# Fitting a nanobody to heme oxygenase

The surface this nanobody covers is mostly helical, with short stretches of loop, and mixes charged side chains with nonpolar ones. It belongs to a heme oxygenase from Alphaproteobacteria, and the sequence shown may be just one domain of that protein.

Target sequence: MRTATAAHHDRVDAVFSRADLANRDHYARFLQAQAGAYLPVEAALERAGAARLVPDWEARRRSHRLRADLAALGIAVPDDGADIAFDDDAAVLGGVYVLEGSRLGGAMLARGVPAAFPKSFLTPDQSASWRHLLDLLEHKVIGPAERSSAIESASRVFLLFESNGLRYLRAD

Starting nanobody (VHH): QLQLVESGGGLVQAGGSLRLSCTASGSSGYMGWFRQGPGKEREFVAVINSASGSTYYVDSVKGRFTISRDNAKNTLYLQMNSLKSEDTAVYYCAAISIFGFADAYWGKGTRVTVSS

Backbone model:
């Protein structure tokens, strides 16, 4: 999973690293870019059965935090709905993999965000273990078809993050 | 695959100084230093945004440690001044991804021992 999506991951990181999270305007655009992908992906995962597949799904949801942070900044939530769907259980797990993969990075980045900024989305909580998610993937995504479906799904999610990052995090 | 190699660790007297280096095989937007003391969990020390140069530190080292980066050489530095015995740890260089997974890219570590 990680090796198969590394190129997509690296491109997304390069785009989002343009933002200096200590700068309020950069931080607001960073959250807008996140929202343009995170919100429609999380909603689509729920419609496709994420709560059934991932026992601790409610503890992993962060959309309410992202919406709260944007509201506190006075920023409209991007309503440019992505047309993304997840057709099978392996595809759902591939999407969850991408959303959950940012938790460690988010916790580290939050230390660089000024205390005065609303940072509920990046701030760690008593969230579900990354190891437990990897164990779940190992047990449920076992055949070549399932692995291919999960990798394709993760790649589509990374592309959505990349496109939103390019939209909101322009190089100046 | 990004590779990180730390150097500059050693034995130093309390109140002394030491400079750690980390050479990266590629670039990353956020890089940092972590440390693991005897019997403790790995903890955050400092992070720098390579594009803006903005830096952040854990409170216990603020004013004593300085993180910096030479982007042309892909080299991260940690200047450690006014060292205390509690700074004794293995120091790890890390490339921090915004979409990083639980296993951030880590070096092998370099040991710093501060004698009193």

All structures and outcomes here are computed predictions, and none has been tested in the laboratory. Each mutant is compared with the parent, the best design so far. Replacements are always in the binder, and target residues are marked as such. Numbering runs sequentially along each chain and follows no antibody scheme.

## The binder's CDR3 and CDR2 loops

Problem: The starting design has no reliable placement on the target, so its contacts are unknown. What follows from S to Y at position 97 and F to P at position 101, both in CDR3?

Solution: Predicted affinity is higher, and this mutant becomes the parent. Binder Y97 rests on target H9 and D13, while P101 grazes target R2 and L104. The tyrosine may add packing and the proline may stiffen the loop, but their effects cannot be separated.

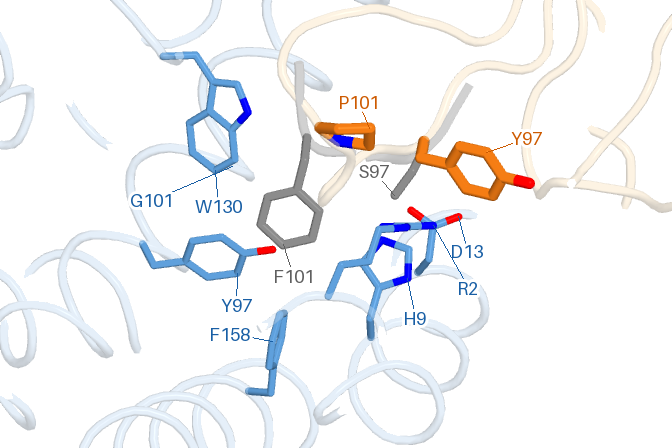
S to Y at position 97 and F to P at position 101, with old side chains gray, new ones orange, and target residues including R2, H9 and D13 blue. In every panel, a dashed line is a polar contact in that particular model; some don't hold up in repeat predictions, and the text doesn't count them.

Problem: In CDR2, A51 has no lasting contact, and Y56 lies against target A22 and G112. What do A to N at position 51 and Y to L at position 56 do?

Solution: The predicted effect is positive, and both are kept. N51 hydrogen bonds to the backbone of target A14, and L56 still meets target G112. Y30 leaves target S17, and I98 leaves target L109. The new bond may outweigh these losses, though the leucine could also contribute.

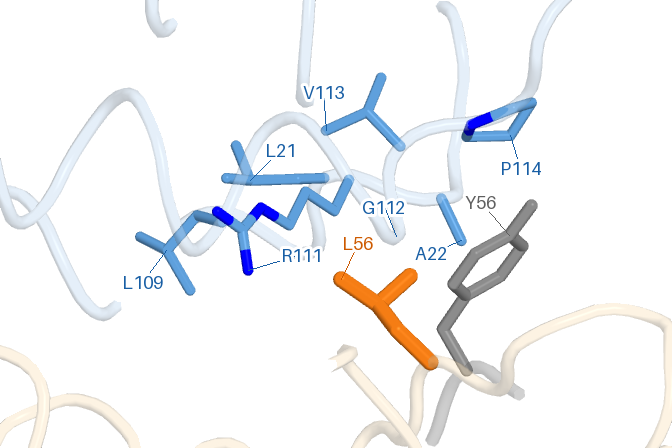
Y to L at position 56, near target L21, A22 and G112.

Problem: S54 hydrogen bonds to target D20. How does S to D at position 54 fare?

Solution: Predicted affinity is lower, so the parent stays. D54 puts a negative charge beside target D20, probably trading the bond for repulsion. Other contacts shift, and N49 loses its bond to the backbone of target A19.

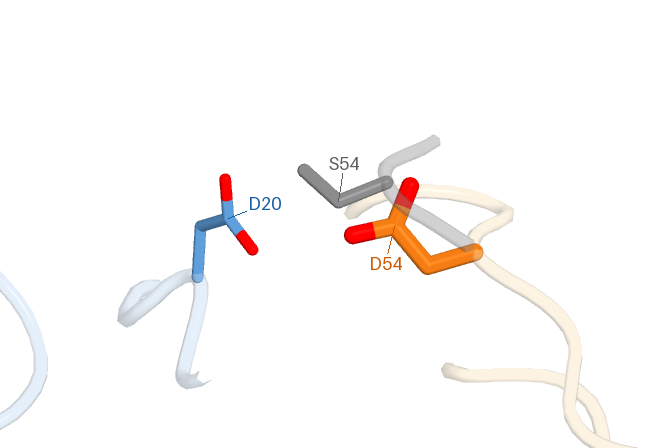
S to D at position 54, beside target D20.

Problem: In this parent, P101 only brushes target R2 and G101. What comes of P to L at position 101?

Solution: Predicted affinity is essentially unchanged, and proline stays. L101 settles against target R2 and Y97, and I98 regains target L109. The contacts do not explain why this extra packing brings no gain.

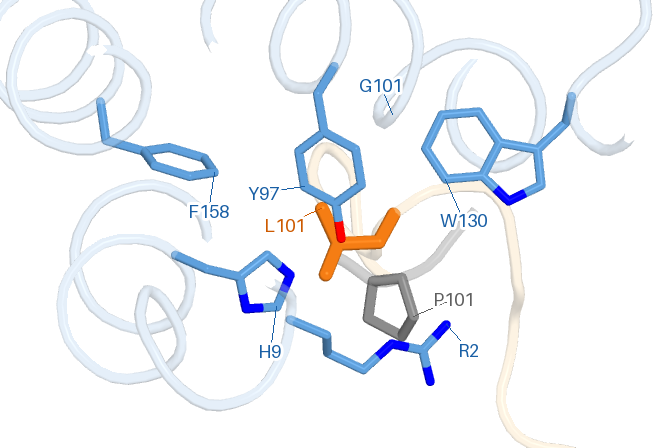
P to L at position 101, with target R2, Y97 and G101.

## Around target R18

Problem: S52 makes no consistent contact, and D103 skims target L104. What is the effect of S to N at position 52 with D to E at position 103?

Solution: This mutant has higher predicted affinity and becomes the parent. N52 hydrogen bonds to the backbone of target R18, E103 lightly touches target L104, W130 and L134, and L56 gains target L21. The new bond is a plausible cause, but neither replacement is made alone.

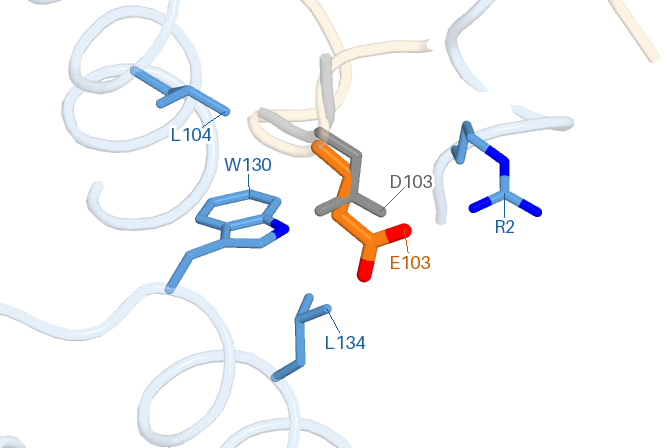
D to E at position 103, among target R2, L104, W130 and L134.

Problem: N52 now bonds to the backbone of target R18. What happens with N to D at position 52?

Solution: The predicted effect is strongly negative, and asparagine stays. D52 hardly reaches target R18, and L56 loses target L21. Aspartate has asparagine's shape but cannot donate a hydrogen bond to a backbone carbonyl. That is the likely problem, perhaps compounded by the charge of nearby target D20.

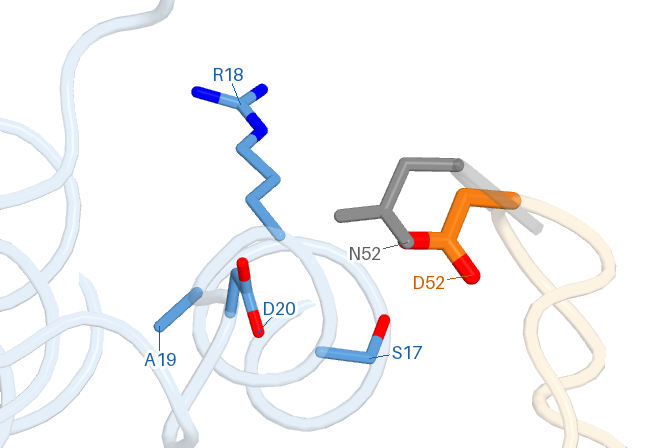
N to D at position 52, alongside target S17, R18, A19 and D20.

Problem: Y30 bonds to the backbone of target A19 and leans on target L109, while N52 bonds to the backbone of target R18. What about Y to H at position 30 with N to W at position 52?

Solution: Predicted affinity is much lower, and neither is kept. H30 retains target L109 and W52 spreads over target R18, D20 and H26, but both backbone bonds vanish. S54 also loses target D20, and L56 loses target L21. Added bulk seems a poor substitute for these interactions, though either replacement could dominate.

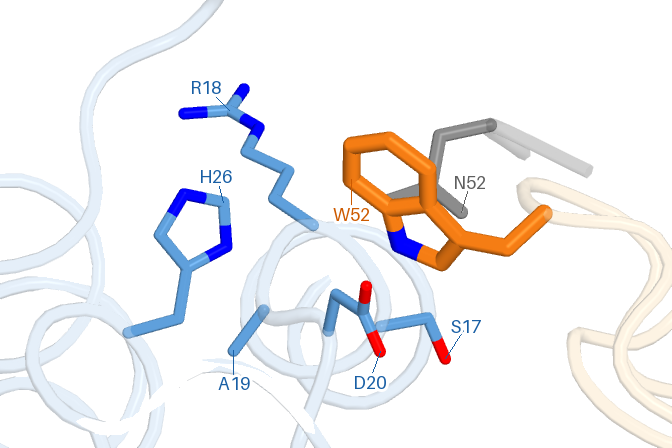
N to W at position 52, with target R18, D20 and H26.

## Around target D13 and S17

Problem: G29, in CDR1, hydrogen bonds through its backbone to target D13. What does G to S at position 29 change?

Solution: Predicted affinity is higher, and serine joins the parent. S29 both bonds to and nestles against target D13, although Y30 loses its bond to target A19. A small hydroxyl donor suits a carboxylate, which probably explains the gain.

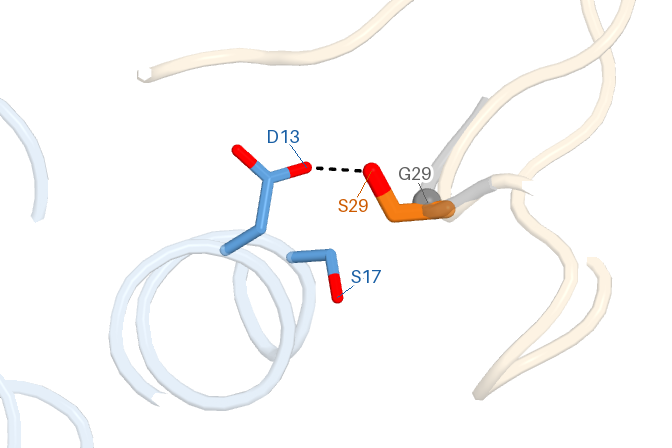
G to S at position 29, near target D13 and S17.

Problem: F99 sits among target V12, F16, Q34 and F161, with its backbone bonded to target D13. How does F to W at position 99 turn out?

Solution: The mutant's predicted affinity is far lower, so phenylalanine stays. W99 keeps the backbone bond and target V12 and F16, but trades packing with target Q34 and F161 for target D13, F30 and L109. Binder Y97 loses target D13, and P101 loses target R2. The larger ring probably seats differently and displaces the loop.

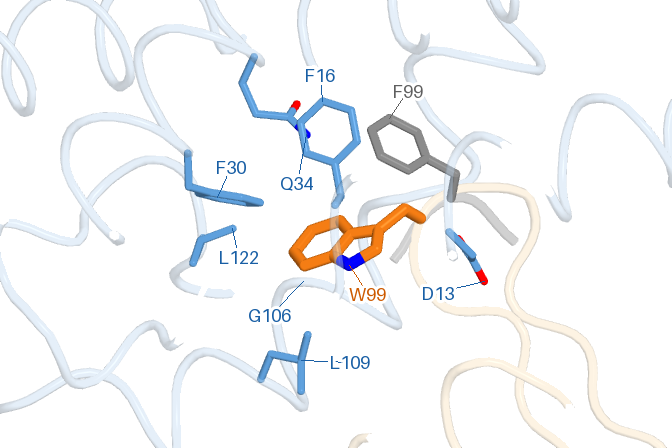
F to W at position 99, among target D13, F16, F30, Q34 and L109.

Problem: Y30 lies against target S17 and L109, and S54 against target D20. What results from Y to S at position 30 with S to D at position 54?

Solution: The predicted effect is large and negative, and the parent stands. The mutant cannot be placed reliably, so no contacts can be read. D54 is already unfavorable alone, and removing the ring at position 30 may deepen the loss.

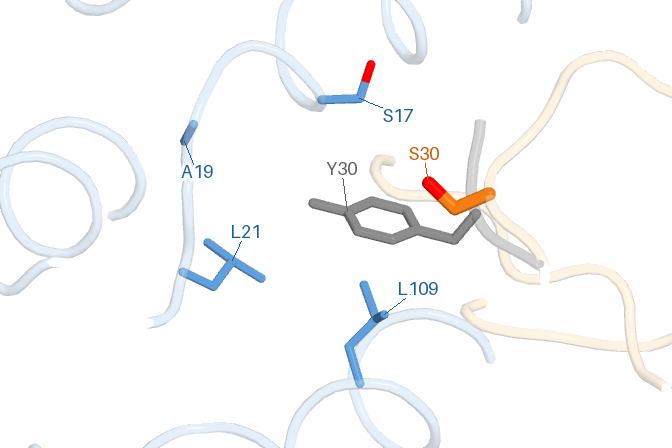
Y to S at position 30, laid onto the parent's pose near target S17, A19, L21 and L109.

## Beside target G101 and W130

Problem: A102 rests on target W130. What follows from A to G at position 102?

Solution: The predicted effect is positive, and glycine is carried forward. G102 forms a backbone-to-backbone hydrogen bond with target G101. Losing the methyl group probably lets the main chain approach or turn enough to make it.

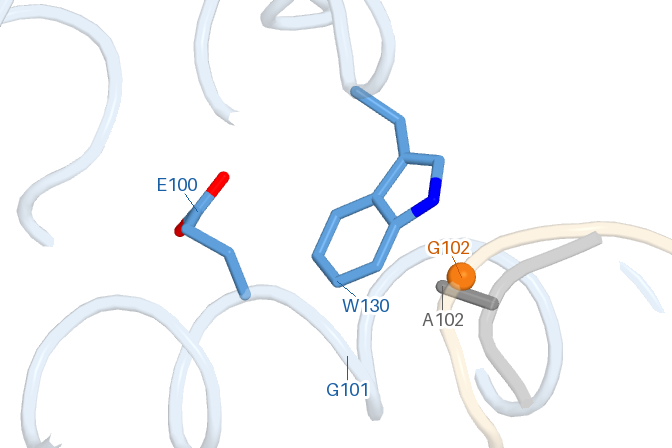
A to G at position 102, with target E100, G101 and W130.

Problem: P101 contacts target R2 and bonds through its backbone to target W130, while G102 bonds to target G101. What do P to E at position 101 and G to V at position 102 do together?

Solution: Predicted affinity holds about level, and the parent is retained. E101 keeps proline's contacts, adds packing with target Y97 and W130, and hydrogen bonds to target Y97. V102 loses glycine's bond and only grazes target L104 and G105. Elsewhere, F99 gains a backbone bond to target H9, and E103 takes over from A104 against target M108. Gains and losses may cancel.

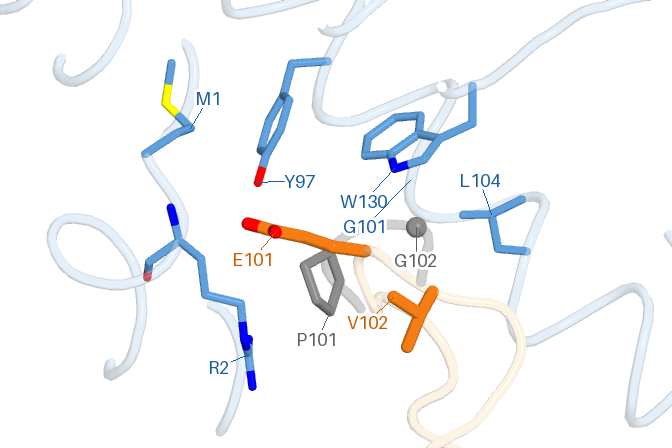
P to E at position 101 and G to V at position 102, near target R2, Y97, G101 and W130.

Problem: The parent's G102 bonds to the backbone of target G101. How does G to M at position 102 fare?

Solution: Predicted affinity is lower, so glycine remains. M102 lies across target E100, G101, R103, L104 and W130, but the backbone bond is gone. That bond appears to be worth more than the packing. The valine mutant loses it too, but there E101 may compensate.

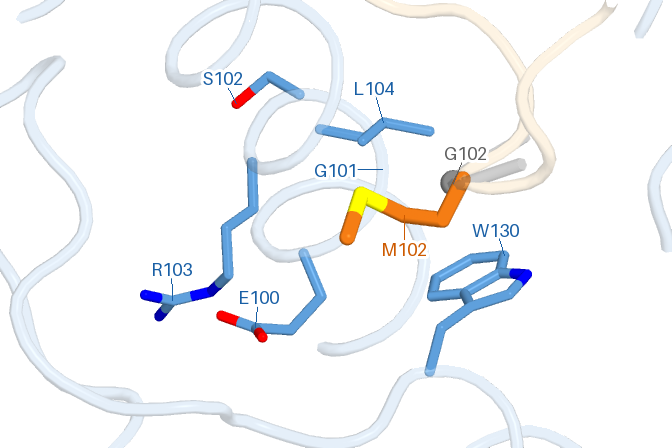
G to M at position 102, among target E100, G101, R103, L104 and W130.

## Along the helix from target V12 to R18

Problem: N52 bonds to the backbone of target R18, and binder Y97 leans on target D13. What comes of N to E at position 52 with Y to H at position 97?

Solution: The predicted effect is negative, and neither is adopted. E52 meets target R18 without the bond, and H97 only skims target D13 and G105. Y30 regains target S17 and its bond to target A19. The loss fits a preference for asparagine's amide at position 52, though weaker packing at 97 may contribute.

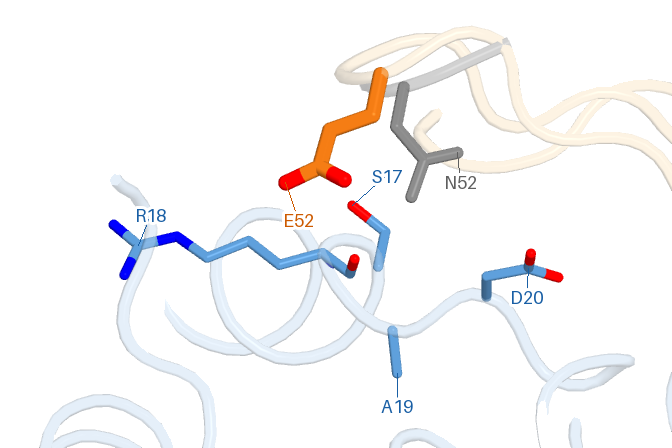
N to E at position 52, beside target S17, R18, A19 and D20.

Problem: N49 touches target S17 and bonds to its backbone. I98 fits against target F16, S17 and F30, with its own backbone bonded to target D13. What happens with N to D at position 49 and I to V at position 98?

Solution: Predicted affinity is much lower, and the parent stays. No dependable pose emerges, so the cause is uncertain. Aspartate removes a hydrogen bond donor and valine shortens a nonpolar side chain, and either could loosen the hold on this helix.

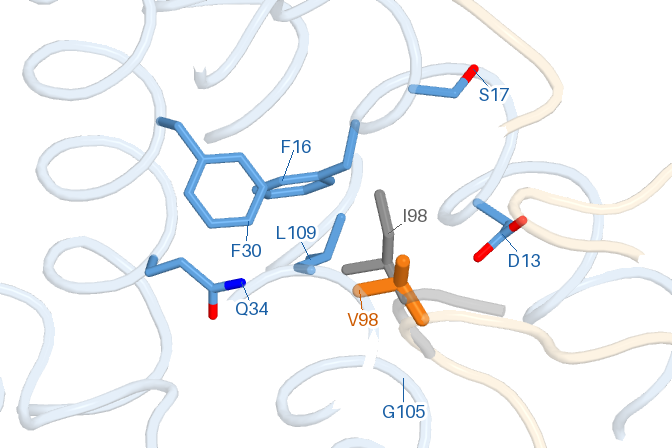
I to V at position 98, with target D13, F16, S17 and F30.

Problem: F99 contacts target V12, F16 and F161, with a backbone bond to target D13, and Y105 hydrogen bonds to target R2. What is the effect of F to H at position 99 with Y to F at position 105?

Solution: This mutant has lower predicted affinity and is set aside. H99 keeps those contacts and adds a bond to target Q34, and I98 gains packing with target D13. F105 touches target R2 without bonding. A polar ring may suit the largely nonpolar pocket less well, or the missing hydroxyl at 105 may matter.

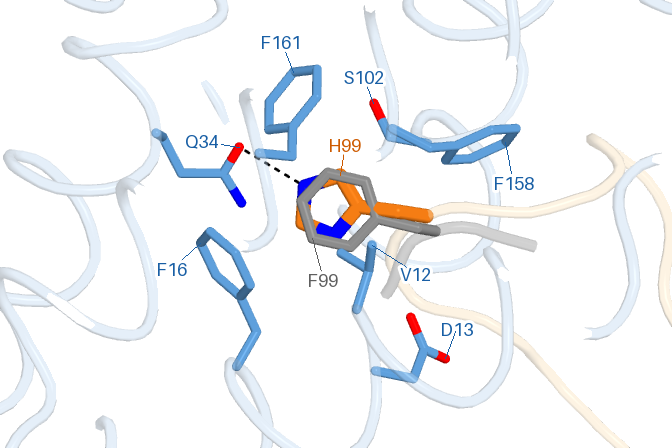
F to H at position 99, among target V12, F16, Q34 and F161.

## The whole interface

The best design is the mutant that introduces G102. It also carries S29, N51, N52, L56, Y97, P101 and E103. Its predicted affinity is far higher than the starting design's, and its interface is modelled with moderate confidence.

Final sequence: QLQLVESGGGLVQAGGSLRLSCTASGSSSYMGWFRQGPGKEREFVAVINSNNGSTLYVDSVKGRFTISRDNAKNTLYLQMNSLKSEDTAVYYCAAIYIFGPGEAYWGKGTRVTVSS

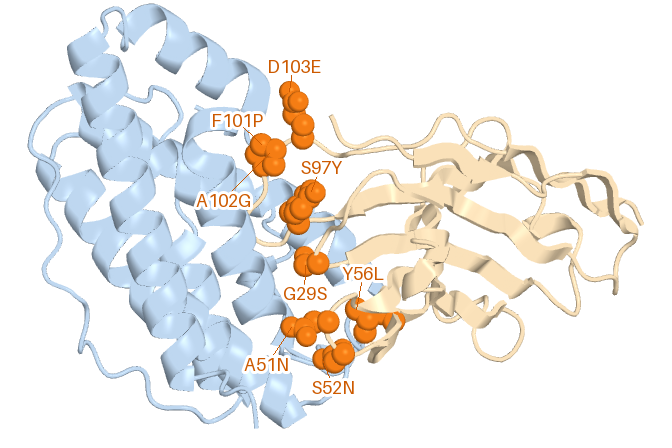
The final complex, with the target pale blue, the binder pale orange, and side chains that differ from the start as orange spheres.

## What this target wants from a binder

The predictions favor neutral hydrogen bond donors along the target helix from D13 to R18. Binder S29 and the backbones of I98 and F99 bond to target D13, while N49, N51 and N52 bond to the target backbone. Single replacements support serine at 29 and asparagine at 52, whereas the evidence for 49 and 51 comes from paired ones.

Nonpolar contacts favor fit over size. Phenylalanine at 99 suits target V12, F16 and F161, with I98 alongside, and binder Y30 and I96 cover target L109. Glycine is favored at 102, where it allows a backbone bond, while 101 tolerates leucine as well as proline. In the final model, E103 forms salt bridges with target R2 and R131, and Y105 bonds to target R2, though neither contribution is isolated.

The predictions disfavor aspartate at 52 or 54, near target D20, as well as tryptophan at 99 and methionine at 102. Paired replacements also suggest caution about shrinking Y30 or I98, or making position 49 acidic. Across this surface, they generally favor keeping a well-placed hydrogen bond over trading it for a bulkier side chain.